The target was a sugar O-acetyltransferase from Mitsuokella, possibly a single domain of the full protein. Its site lay near the end of the chain, along a strand and the loops beside it. The binder was a 63-residue miniprotein. All structures and outcomes here came from computational prediction, and none was confirmed by experiment.

Target sequence: MYDDMMNGEIYWPGDEELMKQQLDCIEKLYDYNATRPHEWEKRQKLLKEMLAEAGEDCYIEPPLHANWGGHHLHLGKQVYANYNLTAVDDGEIFIGDYTMIGPNVTLATPNHPLAPELREKGYQYNLPIRIGKNVWLGAGVIVVPASRSVTIRSSARAAS

Starting binder sequence: SLDDIVERALDVAEEYAESMSDDGTAELEFEFNDRYRVRVDLEIKRDGDEIRLDFIIIITPLN

The predicted pose of the binder on its target:
């Protein structure tokens, strides 16, 4: 189930073992969000423990909202995120060096299957989000991934 | 709604990809209902008569 979740395969997020792992990641996030403003060293330590990767001089203003506590969030160096970052990190999120994120930004990896039967049962899949280096995401920006396959029909192309 | 914006982004990217003959990347941009600037970072991969489109859709509120 975890490998399927990370490889963009359809999976059930309600799997017991998966939910247990997810809750353990959220426990660390709860500690991060409960820190006092002057507990700078504690915040830095927790950030390094929570995130999949954090380069030098990264900072995320609490509160951080993350389905997997940042466990699939990869930061380059000198990445700054302002208040209320929502990182729905069921899938992987990569943020390049020197990127600055304004307040109330949402990065959401999950997608729902096209088959209605799977959607009704709560199945999902994830696509990665990759933000480049030295990007400035303004306040309230929403970033979502998508994928589509298209069959080419040669006669339709001639009409354009 | 967010779904409407995403659907428009997919349509714009698909139309662009249909005009291309090779694999590649593109950065497309449009405004939605005078309320959002939408950027689509697009990757195009061909496999026979199928085209795979991978999107990063970045939605910036205006005002």
């Amino acid at each position: 189930m975890y490998d399927d979740m990370m490889n963009g395969e359809i999976y059930w997020p309600g799997d017991e073992e998966l939910m247990k792992q997810q809750l353990d990641c959220i426990e660390k996030l709860y500690d991060y969000n409960a820190t006092r403003p002057h507990e700078w060293e504690k915040r830095q330590k927790l950030l390094k423990e929570m995130l999949a990767e954090a380069g030098e001089d990264c900072y995320i203003e609490p509160p951080l909202h993350a389905n997997w506590g940042g466990h699939h969030l990869h930061l380059g160096k000198q990445v700054y995120a302002n208040y209320n970052l929502t990182a729905v990190d069921d899938g992987e999120i990569f943020i390049g060096d020197y990127t600055m994120i304004g307040p109330n930004v949402t990065l959401a990896t999950p997608n729902h299957p096209l088959a209605p039967e799977l959607r009704e049962k709560g199945y999902q899949y994830n696509l990665p989000i990759r933000i480049g280096k030295n990007v400035w995401l303004g306040a309230g920006v929403i970033v979502v991934p998508a994928s589509r396959s298209v069959t080419i029909r040669s006669s339709a192309r001639a009409a354009s | 709604s967010l779904d409407d914006i995403v659907e428009r982004a997919l349509d714009v990217a698909e139309e662009y990809a249909e005009s291309m003959s090779d694999d590649g990347t593109a950065e497309l941009e449009f405004e939605f209902n005078d309320r959002y600037r939408v950027r689509v970072d697009l990757e195009i991969k061909r496999d026979g008569d199928e085209i795979r489109l991978d999107f990063i859709i970045i939605i910036t509120p205006l005002n």

At the start, the binder's third strand paired with the target through backbone hydrogen bonds between target I142 and I152, while its first helix reached target R148. Residues numbered above 63 belong to the target, and every substitution was in the binder. Each candidate was built from and compared with the best design so far, called the parent.

The first candidate carried D49W and D54L, and with them the binder was predicted to underperform the parent. Loop position 49 kept its backbone hydrogen bond to target I152. On the third strand, D54 had hydrogen-bonded to target S147, whereas leucine, which has no polar side-chain group, only grazed S147 and A146. Binder L53 also lost its backbone bond to S147, so weaker anchoring at this serine may have contributed.

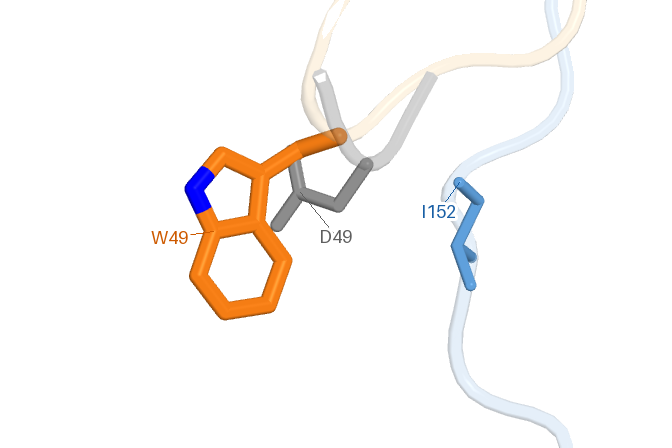
D49W near target I152, with the old side chain in gray, the new one in orange and the target in blue. Only one of the repeated predictions is pictured each time, with dashes for its possible hydrogen bonds; the description keeps to bonds found in a majority of the models.

For the L2G and E50A variant, the verdict was weaker predicted binding. L2, in the first helix, had brushed target I142, and glycine made no lasting contact. On the third strand, E50 had lightly touched target S149, V150 and T151, and alanine was just as marginal against V150 and I152. These faint contacts explained little, though glycine tends to destabilize helices.

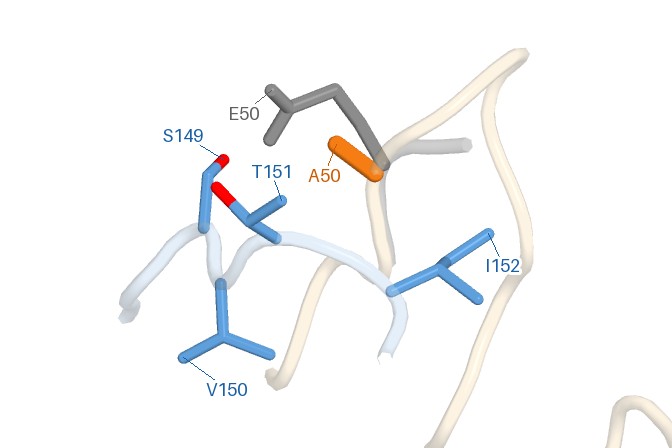
E50A beside target S149, V150, T151 and I152.

The modelled grip of the E18Y and L53K variant tightened. Helix position 18 had no persistent target contact before or after, and K53 made the same backbone bonds to target S147 and R148 as leucine had. Binder L10 shifted from target R148 to A146. The contacts did not account for the gain, and neither substitution could be credited alone. This candidate became the parent.

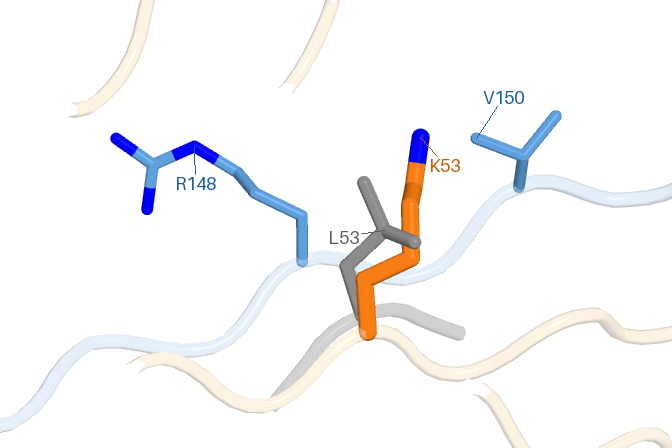
L53K beside target R148 and V150.

With F55D and I59L included, the binder was expected to fall far short of the parent, and it could not be placed on the target with confidence. Both positions lay on the pairing strand. F55 had rested against target A146, S147 and R148, and I59 had made a backbone bond to I142. Aspartate is small, charged and poorly suited to strands, which made it the likelier culprit, although it was not tested alone.

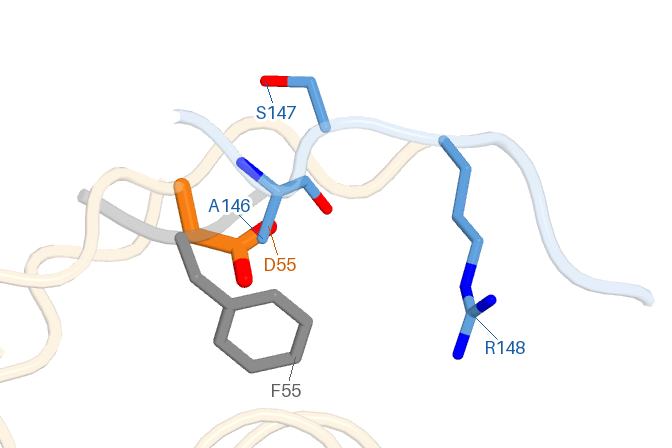
F55D beside target A146, S147 and R148.

For E14Y with R52Q, the result was much weaker predicted binding. In the helix, tyrosine lay against target R148, which E14 had only skimmed in this parent. On the strand, glutamine preserved R52's hydrogen bond to target S147. The contacts therefore left the drop unexplained, though each substitution removed a charge that may have mattered.

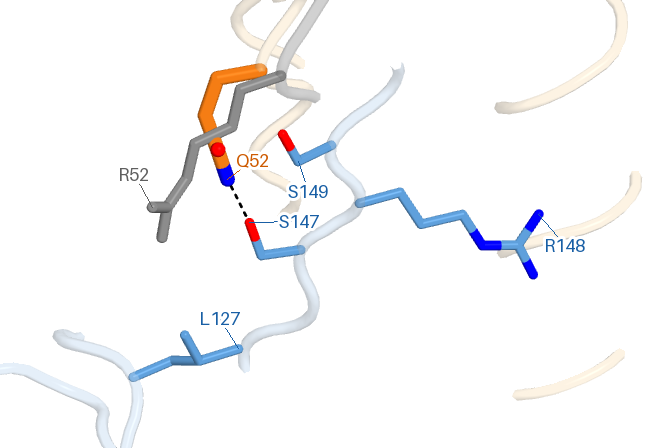
R52Q among target L127, S147, R148 and S149.

The computed grip of the D49G and P61Y variant loosened. Glycine retained the backbone bond to target I152, and binder E14 regained a salt bridge with R148 that it had in the starting design. At the far end of the strand, however, P61 had sat against target G140, and tyrosine found no stable contact. Losing that fit, or making the loop more flexible with glycine, could have been the cost.

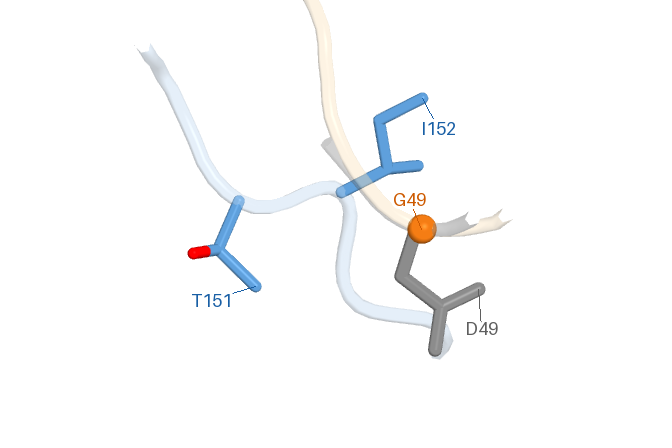
D49G near target T151 and I152.

Carrying E14Q and I58L, the binder was predicted to do worse than the parent. Glutamine gave up E14's light contact with target R148, along with the negative charge that complements an arginine. Leucine met target V143 just as I58 had. Isoleucine branches at its beta carbon and favors strands more than leucine does, so either charge or strand preference might have been responsible.

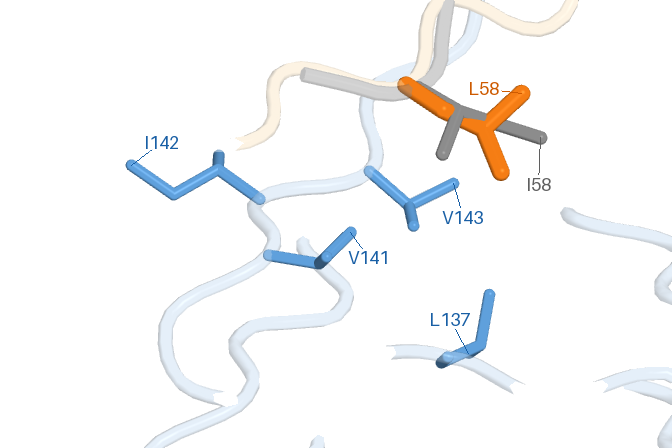
I58L among target L137, V141, I142 and V143.

The K53L and D54N variant came out as a weaker binder in the prediction. Position 53 kept its backbone bonds to target S147 and R148, and asparagine still hydrogen-bonded to S147. In the helix, L10 moved from target A146 back to R148, while E14 and Y18 gained contact with V150. No obvious loss explained the result. Both replacements of D54 had removed its charge, a possible common cause.

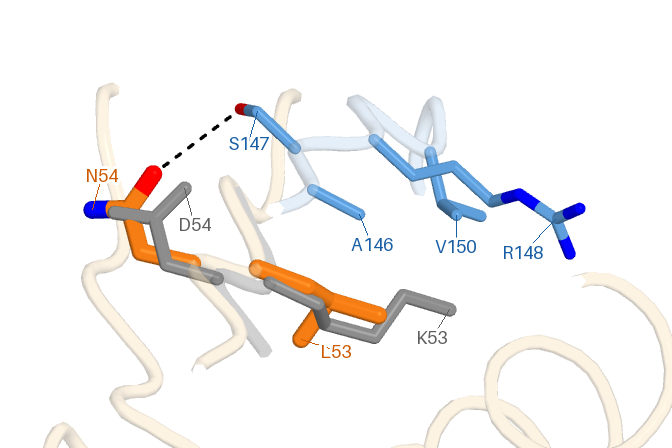
K53L and D54N beside target A146, S147, R148 and V150.

The modelled grip of the I51L and I59V variant neither tightened nor loosened. L51 kept the backbone bond to target V150 and the contact with I152, and added side-chain contact with V150. V59 kept the backbone bond to I142, and binder I56 gained contact with target I129. These strand positions apparently accepted similar aliphatic side chains, at least together. The parent was retained.

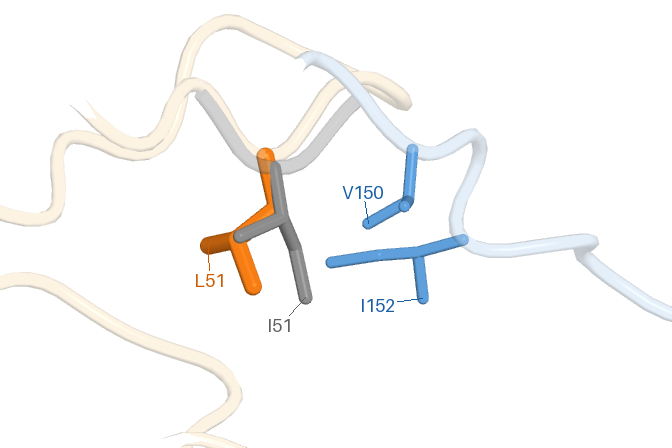
I51L beside target V150 and I152.

With R52F and K53D in place, the binder was predicted to trail the parent badly. Phenylalanine exchanged R52's hydrogen bond to target S147 for contact with S149, while D53 kept the backbone bonds. Binder I56 gained contact with target I129 and V143, but F55 lost S147 and R148, and L10 lost A146. Packing around the middle of the site had thinned, and an aspartate nearby may have strained the strand.

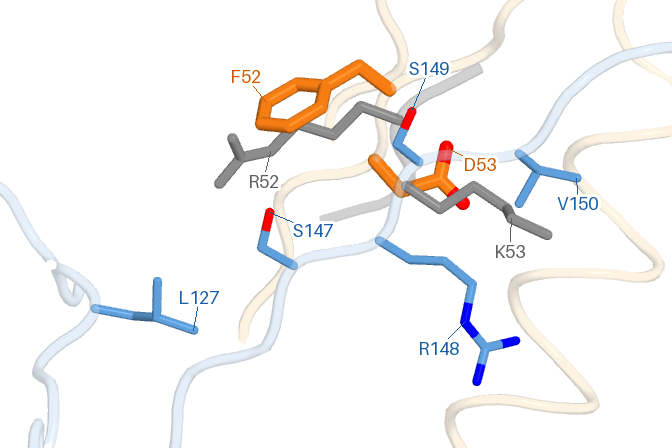
R52F and K53D among target L127, S147, R148, S149 and V150.

For I57E with I59F, the outcome was far poorer predicted binding, with no reliable arrangement of the complex. I57 had both hydrogen-bonded through its backbone to target V144 and nestled against that residue, while I59 had paired with I142. A charged side chain and a bulky ring plausibly suited this row of aliphatic residues poorly, but their effects could not be separated.

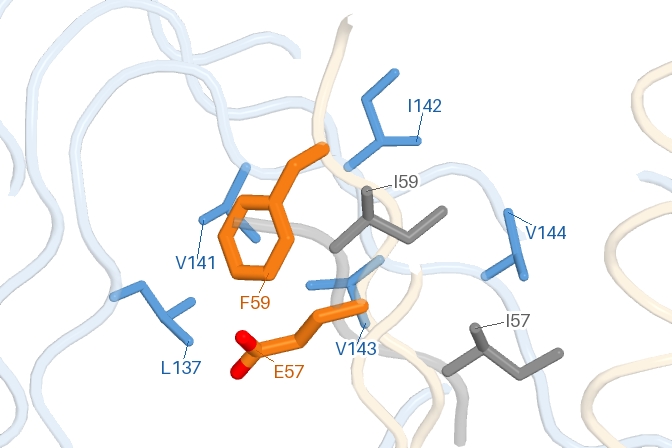
I57E and I59F along target L137, V141, I142, V143 and V144.

The computed grip of the E50F and F55I variant slackened. F50 settled against target V150 and T151, which glutamate had hardly reached. I55 held on to target A146 but not S147 or R148, and binder R52 lost its hydrogen bond to S147. New contacts, including binder I59 against target I142 and a salt bridge from binder D11 to R148, evidently did not compensate.

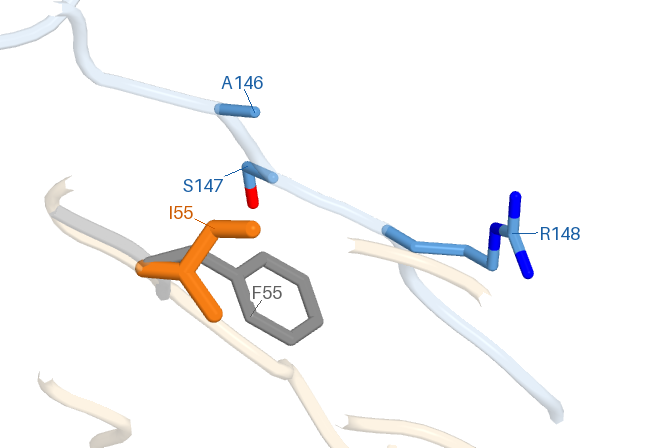
F55I beside target A146, S147 and R148.

With R52Y and T60Y included, the binder was expected to perform far below the parent. Y52 leaned on target S149 instead of bonding to S147. Y60 contacted V141 as threonine had, and binder E50 gained a hydrogen bond to T151. Every replacement of R52 had now accompanied a large drop, even the glutamine that kept the S147 bond. That suggested a role for arginine's charge or length, although a second substitution was always present.

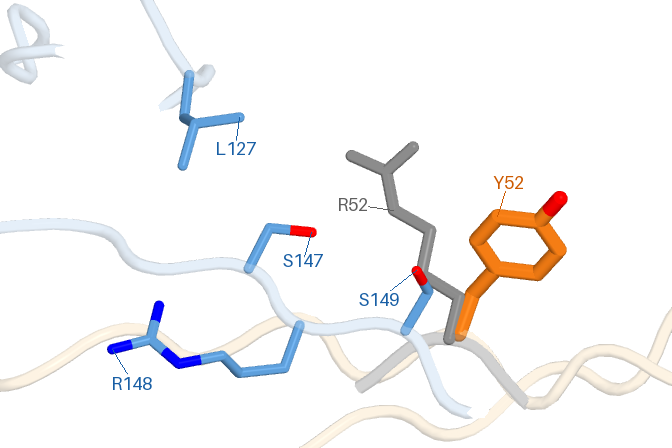
R52Y among target L127, S147, R148 and S149.

For the K53L and F55L variant, the verdict was stronger predicted binding. L53 kept the backbone bond to target R148 but lost the one to S147. L55 kept both its backbone bond and its packing with A146, while giving up S147 and R148. The helix engaged more fully: L2 reached target V144, L10 added S147, and E7 formed a salt bridge with R148.

Perhaps the smaller residue at 55 let the helix settle closer. Yet isoleucine there had been part of a weaker candidate, as had K53L, so the gain seemed to depend on side-chain shape and on the combination. This candidate became the parent, with Y18 carried along.

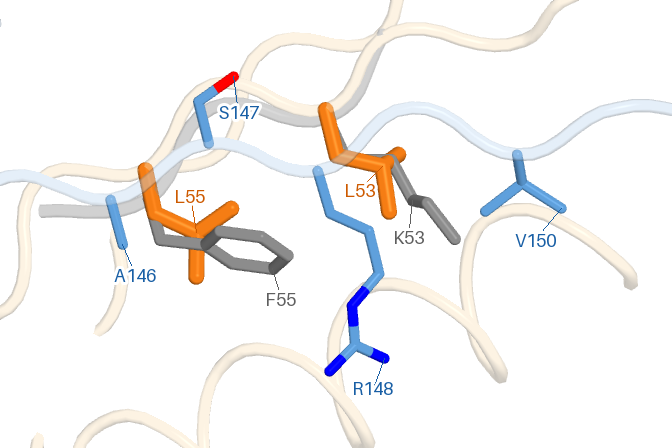
K53L and F55L beside target A146, S147, R148 and V150.

The modelled grip of the E14D and I57N variant loosened sharply, and its position on the target became uncertain. In this parent, E14 had formed a salt bridge with target R148 and touched V150, and aspartate offered the same charge with less reach. Asparagine put a polar group where I57 had met target V144. Together with the I57E candidate, this suggested that position 57 needed a nonpolar side chain.

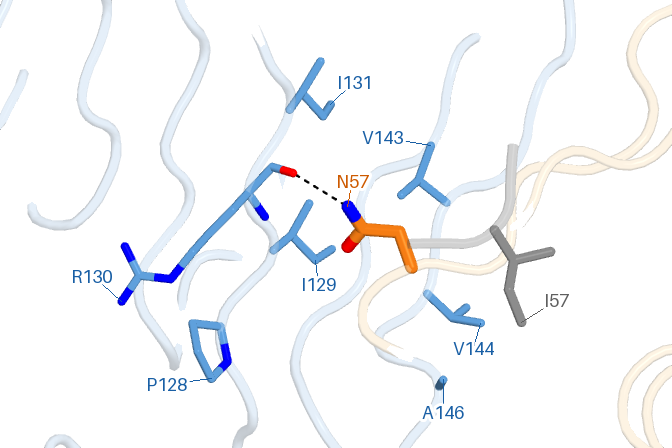
I57N among target P128, I129, R130, I131, V143, V144 and A146.

Carrying L10E and I58W, the binder was predicted to underperform the parent by a wide margin. In the helix, E10 formed a salt bridge with target R148 but lacked leucine's contact with S147, and binder E7 lost its own bridge. W58 extended beyond target V143 to I131 and L137, while binder I56 lost I129 and L2 lost V144. The new contacts may simply have displaced better ones.

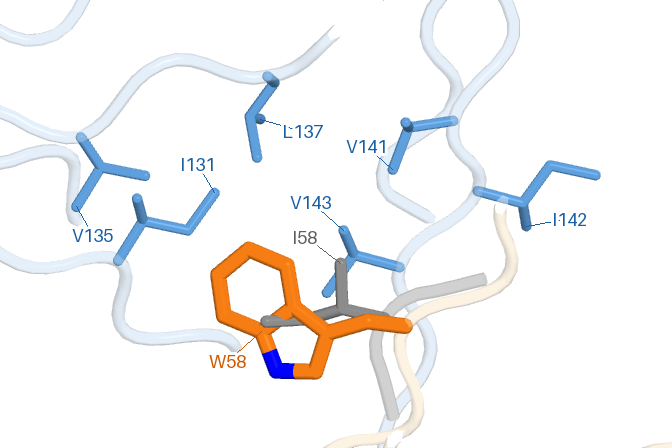
I58W among target I131, V135, L137, V141, I142 and V143.

The best design overall was the one produced by K53L and F55L. Since position 53 had returned to leucine, it differed from the start only by E18Y and F55L. It was predicted to bind far better than the starting design, with a confidently modelled interface.

Final binder sequence: SLDDIVERALDVAEEYAYSMSDDGTAELEFEFNDRYRVRVDLEIKRDGDEIRLDLIIIITPLN

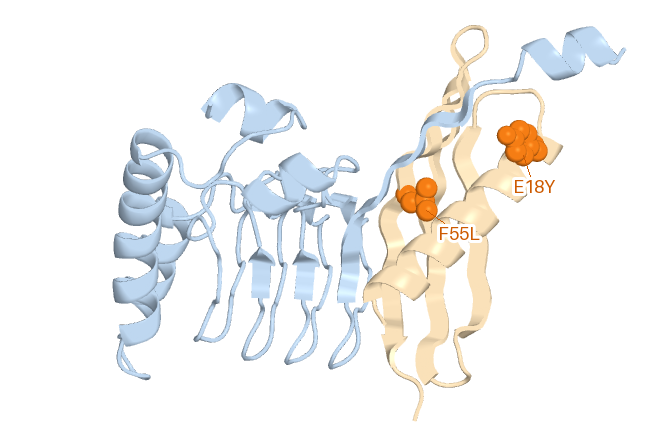
The final complex, with the target in pale blue, the binder in pale orange and the side chains that differ from the start as orange spheres.

Because substitutions came in pairs, lessons about single positions remained inferences. Above all, the predictions favored an intact partner strand, with binder positions 49, 51, 53, 55, 57 and 59 making backbone bonds to target I152, V150, R148, A146, V144 and I142. They favored aliphatic side chains along it: leucine at 55 against A146, and isoleucine at 56 to 59 against I129, P145, V144, V143 and I142. T60 and P61 completed the row at target V141 and G140, and leucine at 51 with valine at 59 was tolerated.

From the helix, the predictions favored leucines at 2 and 10, against target V144 and A146 to R148, and acidic residues at 7, 11 and 14 around target R148. They also favored keeping D49, E50, R52 and D54, for reasons the contacts did not settle. They disfavored candidates with aspartate at 53 or 55, polar residues at 57, aromatic rings at 58 to 61, or a charge at 10, even when those changes brought new contacts.